A glutamate on one of the target's helices sits at the heart of this site, with a tyrosine beside it and a patch of alanines, leucines and a threonine nearby. The target is an Rha family transcriptional regulator, and the binder is a nanobody.

Target sequence: MSGLDKAITAAGGKRRLALALNIKPSSLSRWIHKYQGQVPPKRVIQVYEATGITPHELRPDLHPNPTSGLPENDTATAQKESD

Starting nanobody: EVQLVESGGGLVQPGGSLRLSCAASGFTFSNYFMSWVRQAPGKGLEWIGRIGPSGFMVYNPSLKSLVTISRDNSKNTLYLQMNSLRAEDTATYYCARVRAGAVVDLFDGIHELDYWGQGTTVTVSS

A model of the two together, with the target as the first chain:
């Protein structure tokens, strides 16, 4: 299941995802058709912040580390319920 | 410890405006999605919206034109601006943190929240 498919499922459909992203449904259809079902590189953070699907999940080719593209400092990436 | 403290509630006349604040501590605020939720007297929870670490907002579609969520990561503060208030906006308003890595329900984020503030009450009455 691609990262874009996960984002569409999380939204409950393509039209709902487009609504959450503040883009036209035709733009989302273009991602499916022209980008082989992948989120365009410049849209990855926007989709992450609209849906919670991480940059790694959306584009593992661009964000090979699970925390790539997230707000980063050492304490943030290591945040756990350790205490 | 994670703490979320809401403020700015009170009595406001219909048509008025109010800005609520939520002071966050005990975690790296700038890395977390945050949400506002409200509960009218005798009603269930109503999710207002969610804001991402860099400020991208998703709102409950039925409330989209009525509210604006914002954040100031340098002050660890979340805000809710409400305009043109009506009696049905009377509620307790809660600041809440989205659990890291939680599965996101796009337009109903109630089940992704792990820490809640105590709430601040807004009463809209003439």
């Amino acid at each position: 299941m691609s990262g874009l498919d996960k984002a569409i499922t999380a939204a409950g459909g393509k039209r709902r995802l487009a609504l959450a992203l503040n883009i036209k449904p035709s733009s989302l259809s273009r991602w499916i058709h022209k980008y082989q079902g992948q989120v365009p590189p410049k849209r990855v953070i926007q989709v992450y912040e609209a849906t919670g699907i991480t940059p790694h999940e959306l584009r593992p080719d661009l964000h090979p580390n699970p925390t790539s593209g997230l707000p980063e400092n050492d304490t943030a990436t290591a945040q756990k319920e350790s205490d | 410890e994670v703490q979320l403290v809401e403020s700015g509630g009170g009595l406001v006349q219909p048509g008025g405006s109010l800005r609520l604040s939520c002071a966050a501590s005990g975690f790296t605020f700038s890395n977390y999605f945050m949400s506002w939720v409200r509960q009218a007297p005798g009603k269930g929870l109503e999710w207002i919206g969610r804001i991402g670490p860099s400020g991208f907002m998703v709102y409950n579609p039925s409330l989209k034109s009525l509210v604006t969520i914002s954040r100031d990561n340098s002050k660890n503060t979340l805000y809710l601006q409400m305009n043109s208030l009506r009696a049905e906006d009377t509620a307790t308003y809660y600041c809440a943190r989205v659990r890291a890595g939680a599965v996101v329900d796009l337009f109903d984020g109630i089940h992704e929240l792990d820490y809640w503030g105590q709430g601040t009450t807004v009463t809209v009455s003439s």

Numbered sequentially along each chain, that glutamate is Glu49. The nanobody surrounds it with Phe33, Pro53 and Phe56, and hydrogen-bonds to it through Ser54 and the Phe56 backbone. CDR3 lies against the target's Ala11, Arg16, Ala20 and Thr51. The structures and binding effects described here, however believable, are computed rather than measured.

The first round tries F56R in CDR2, which ranks lower than the start, our initial reference. The phenylalanine rests against the target's Ala20, Leu21, Gln46, Glu49 and Ala50. The arginine variant cannot be placed reliably, but a flexible, charged chain is probably a poor substitute on this partly nonpolar surface.

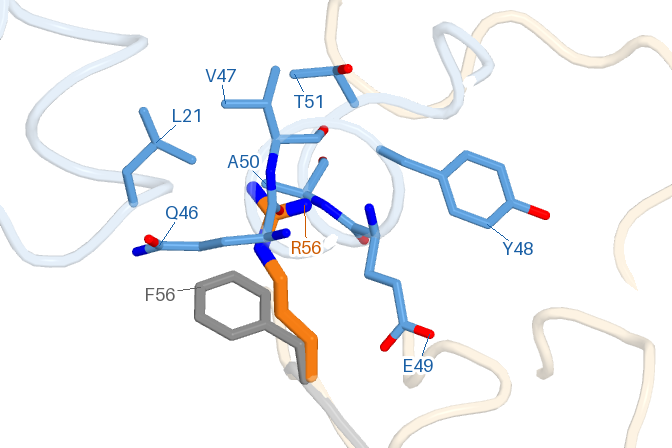
F56R overlaid on the reference pose, with the old side chain gray, the new one orange and target residues, including Leu21, Gln46 and Glu49, blue. Here and below, any dashes link polar atoms that lie close in one sampled model; the text follows the consensus of the predictions, so the two can differ.

L106V, in CDR3, is predicted to bind more tightly and becomes the reference. Valine keeps leucine's contacts with the target's Ala11 and Ala20 while trading Arg16 for Thr51. A compact side chain may settle more easily against these small residues.

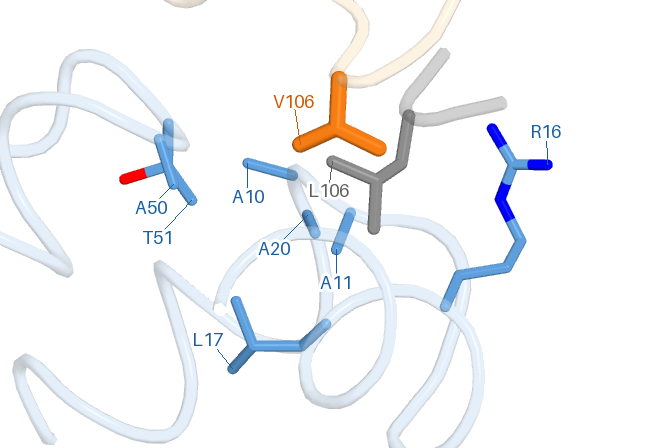
L106V among target residues Ala11, Arg16, Ala20 and Thr51.

With G52E in CDR2, the design ranks far lower. The glycine only grazes the target's Glu49, and the variant has no dependable docking. A glutamate here would likely crowd the interface and bring like charges together.

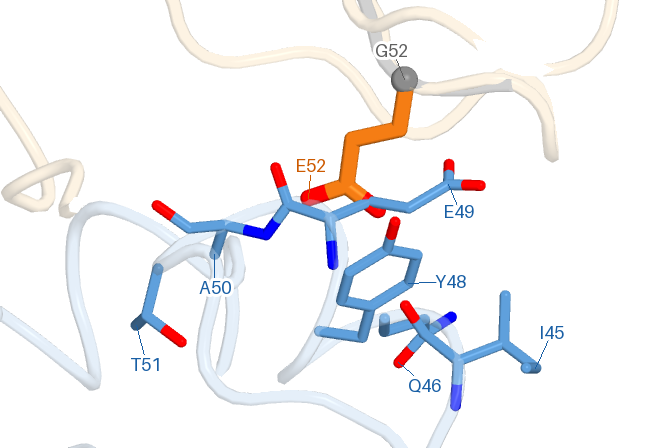
G52E overlaid on the reference pose, near target residues Tyr48, Glu49 and Ala50.

F33Q, in CDR1, is predicted to bind more weakly. Glutamine still touches the target's Glu49 and hydrogen-bonds to its backbone, but gives up the ring's contact with Tyr48. The nanobody's Arg50 and Val103 gain hydrogen bonds while Pro53 and Phe56 lose contacts. The new polar links apparently cannot repay the lost packing.

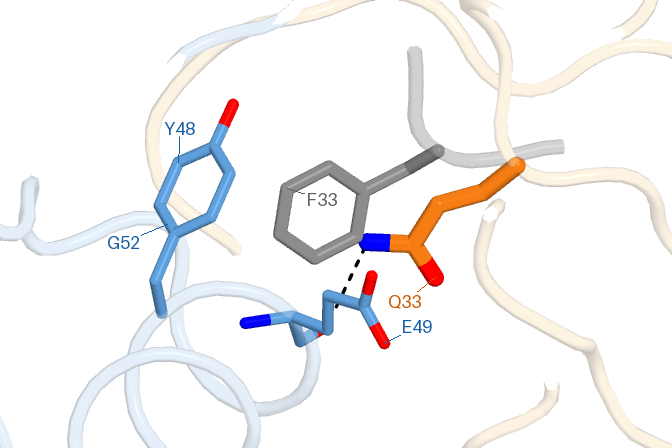
F33Q beside target residues Tyr48, Glu49 and Gly52.

Enlarging the same ring with F33W ranks far lower. No trustworthy arrangement replaces the phenylalanine's fit against the target's Tyr48 and Glu49. Being aromatic seems insufficient, and the indole may simply be too big.

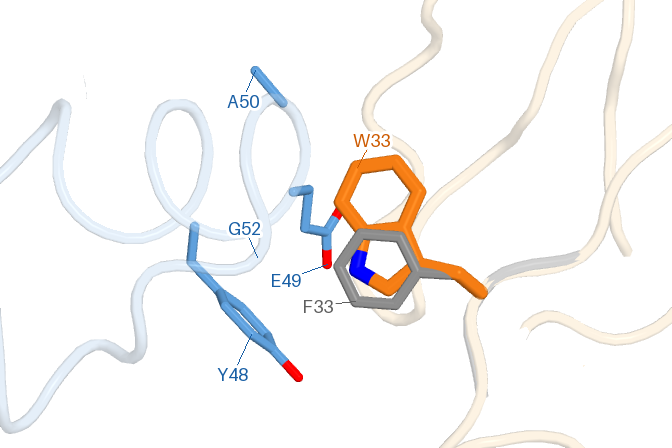
F33W overlaid on the reference pose, beside target residues Tyr48 and Glu49.

The next round combines P53L/A102V/V104L, which ranks higher and is carried forward. In CDR2, Leu53 exchanges proline's packing on the target's Glu49 for a backbone hydrogen bond to it, plausibly using the amide hydrogen that proline lacks, and also reaches Pro71. In CDR3, Leu104 keeps the backbone hydrogen bond and packing with the target's Thr51 and extends to Gly52, while Val102 just brushes both. The nanobody's Phe56 loses its Ala20 contact and its bond to Glu49. Since the mutations arrive together, none can claim the gain alone.

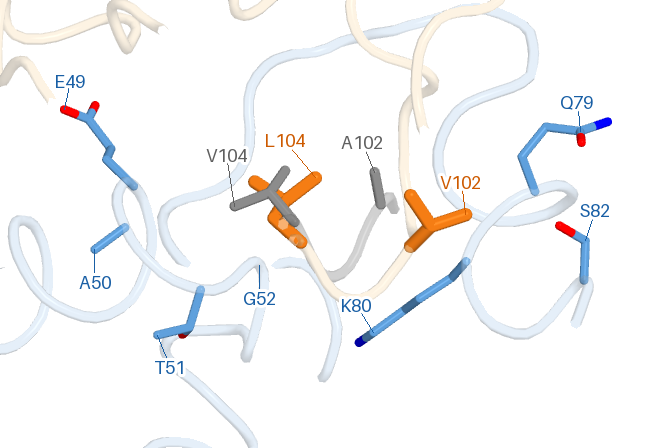
V104L and A102V with target residues including Ala50, Thr51 and Gly52.

Predicted binding tightens with M57V in CDR2, giving a new reference. Methionine skims the target's Ala20, whereas valine makes no lasting contact. The neighbouring Val58 now rests on Ala20, so the benefit may be indirect, with a β-branched residue steadying the strand.

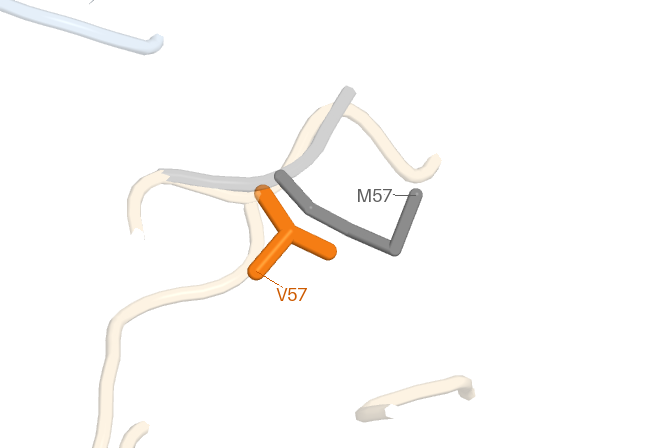
M57V, with no target residue near enough to be drawn.

F33Q, tried again on this background, ranks far lower. Glutamine once more trades contact with the target's Tyr48 for a bond to the Glu49 backbone, and now the nanobody's Ser54 loses its backbone bond to Glu49. New contacts from Tyr32 to the target's Asn73 and from Val106 to its Thr51 evidently do not compensate.

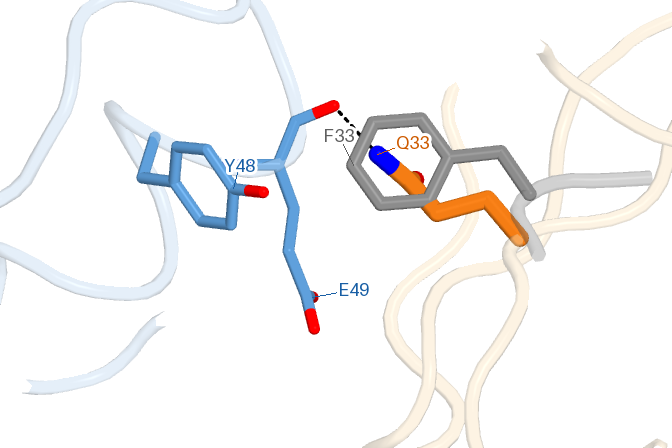
F33Q beside target residues Tyr48 and Glu49.

F33Y adds only a hydroxyl and is predicted to bind more weakly. The pose shifts: tyrosine keeps the target's Glu49 but leaves Tyr48, touching Ala76 and hydrogen-bonding to Asp74. The nanobody's Asn31 likewise moves from the target's Pro71 to Thr75. The hydroxyl may not fit in the original seat.

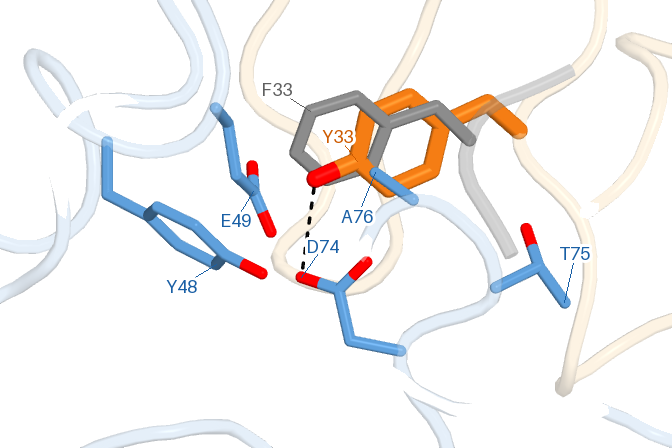
F33Y with target residues Tyr48, Glu49, Asp74, Thr75 and Ala76.

F33T/R97D/A100R ranks far lower and yields no convincing complex. Neither CDR3 residue, Arg97 or Ala100, holds the target in the reference. Losing the Phe33 ring is a natural suspect, but the charge reversal at the base of CDR3 could also disturb the loop, and this round cannot separate the effects.

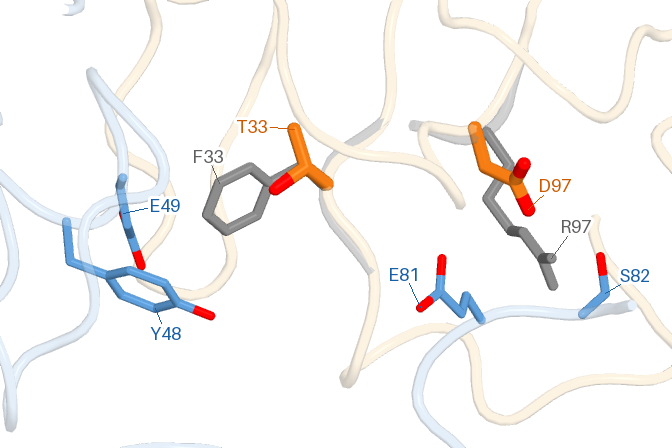
F33T and R97D overlaid on the reference pose, with target residues Tyr48, Glu49, Glu81 and Ser82.

S30F, in CDR1, leaves the ranking essentially unchanged and is not kept. Neither serine nor phenylalanine engages the target consistently, so the added ring seems to have nothing to work against.

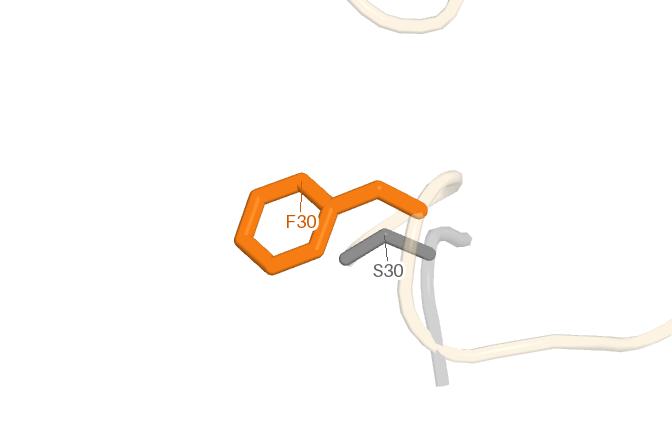
S30F, with no target residue close enough to appear.

With V102L, the nanobody is predicted to bind much more weakly. Valine lightly touches the target's Thr51 and Gly52, while leucine reaches Ile53. Elsewhere Val106 gains contact with Thr51, and framework Lys64 loses its hydrogen bond to the target's Asn22. The longer chain may nudge the nanobody out of register, though the contacts hardly explain so large a drop.

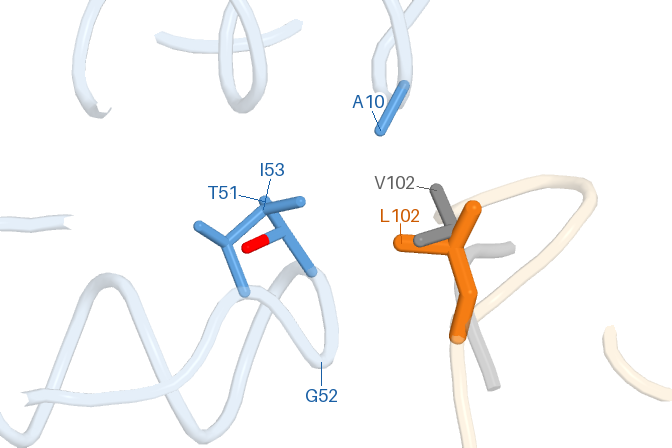
V102L near target residues Thr51, Gly52 and Ile53.

A100R/V106P/D108G, all in CDR3, ranks about level with the reference, which stays. Arg100, unlike alanine, reaches the target, touching Pro71 and forming a salt bridge with Asp74. Pro106 meets the target's Ala11, Ala20 and Ala50, where valine by now touches only Ala11, and position 108 makes no stable contact either way. The added contacts bring no net gain, perhaps because proline and glycine also alter the loop's preferred shape.

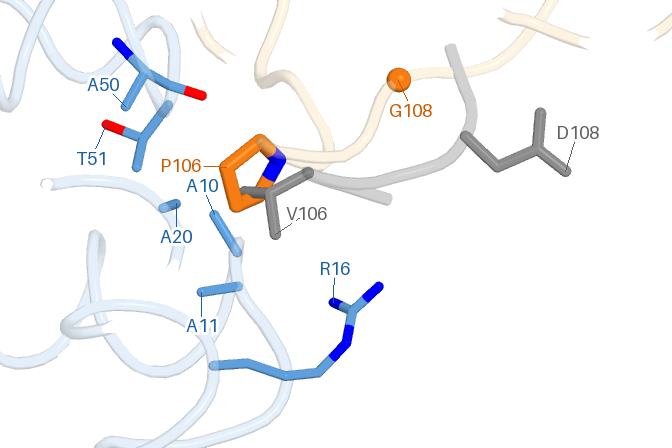
V106P and D108G with target residues including Ala11, Ala20 and Ala50.

L53S makes little difference to predicted binding, and Leu53 is retained. Serine loses the contact with the target's Pro71 but preserves the backbone hydrogen bond to Glu49, suggesting that the main chain matters more here than the side chain.

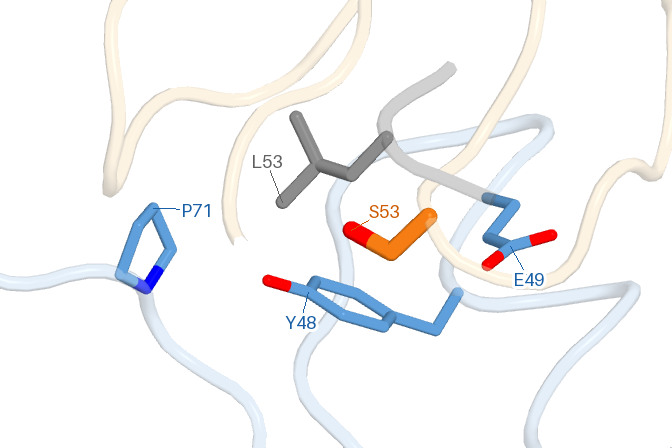
L53S with target residues Tyr48, Glu49 and Pro71.

V103I, in CDR3, ranks lower. Isoleucine keeps valine's packing against the target's Thr51 and adds a backbone hydrogen bond to it, and the nanobody's Val106 picks up Thr51 too. These contacts look favorable and do not account for the result.

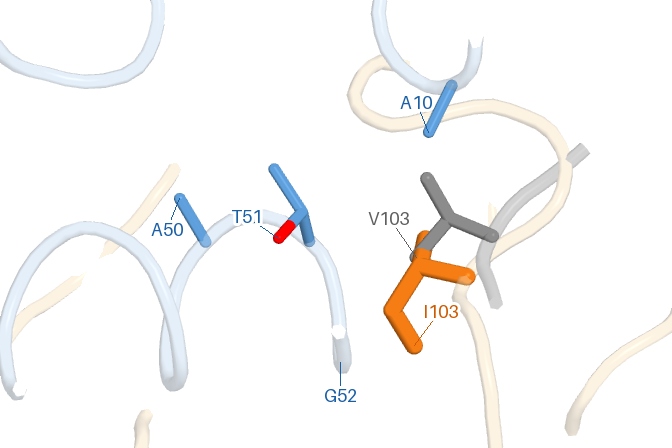
V103I near target residues Ala10, Ala50, Thr51 and Gly52.

L53P/S54I/R99Y is predicted to bind far more weakly, with no reliable pose to inspect. In the reference, Leu53 and Ser54 both hydrogen-bond to the target's Glu49, while Arg99 has no persistent partner on the target. Proline removes an amide hydrogen and isoleucine a hydroxyl, which could leave the carboxylate unsatisfied, although no single mutation can be blamed.

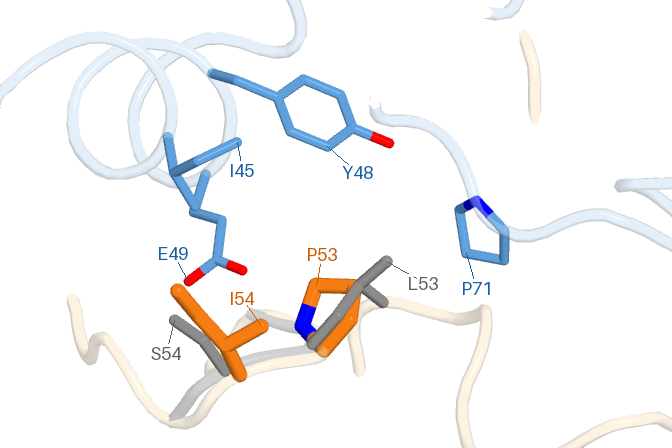
S54I and L53P overlaid on the reference pose, near target residues Tyr48, Glu49 and Pro71.

The best design of the series carries P53L/M57V/A102V/V104L/L106V. It ranks far higher than the start, and its interface is predicted with moderate confidence.

Final nanobody: EVQLVESGGGLVQPGGSLRLSCAASGFTFSNYFMSWVRQAPGKGLEWIGRIGLSGFVVYNPSLKSLVTISRDNSKNTLYLQMNSLRAEDTATYYCARVRAGVVLDVFDGIHELDYWGQGTTVTVSS

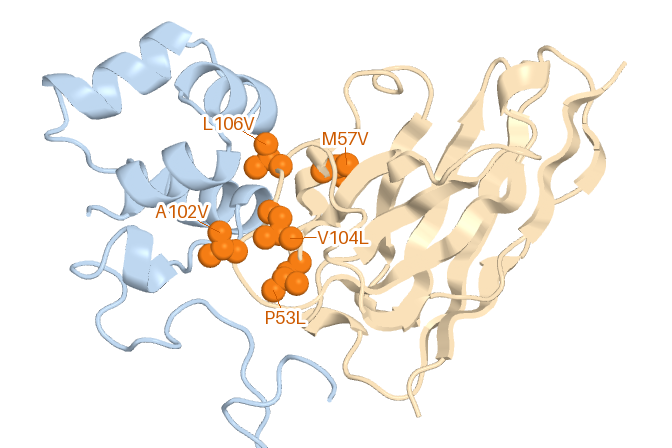
The final complex, with the target pale blue, the nanobody pale orange and side chains that differ from the start as orange spheres.

The predictions favor a binder that offers the target's Glu49 hydrogen bonds within a nonpolar surround. Ser54 and the backbone at position 53 supply the bonds, Phe33 covers the target's Tyr48 and Glu49, and Phe56 lies on its Leu21 and Gln46. Valine is preferred at nanobody positions 57, 102, 103 and 106 over the longer nonpolar chains tried there. Around this core, in contacts that no mutation tests directly, the nanobody's Arg50, Lys64 and Asp105 pair with the target's Ala50 backbone, Asn22 and Arg16 respectively, while Val58 and Phe107 cover the area around Ala20.

On the nanobody, the predictions argue against a larger or more polar residue at 33, glutamate in place of Gly52, arginine at 56, and changes that strip hydrogen-bond donors from 53 and 54. Extra contacts alone are a poor guide, since this surface appears to reward a close fit more than added bulk.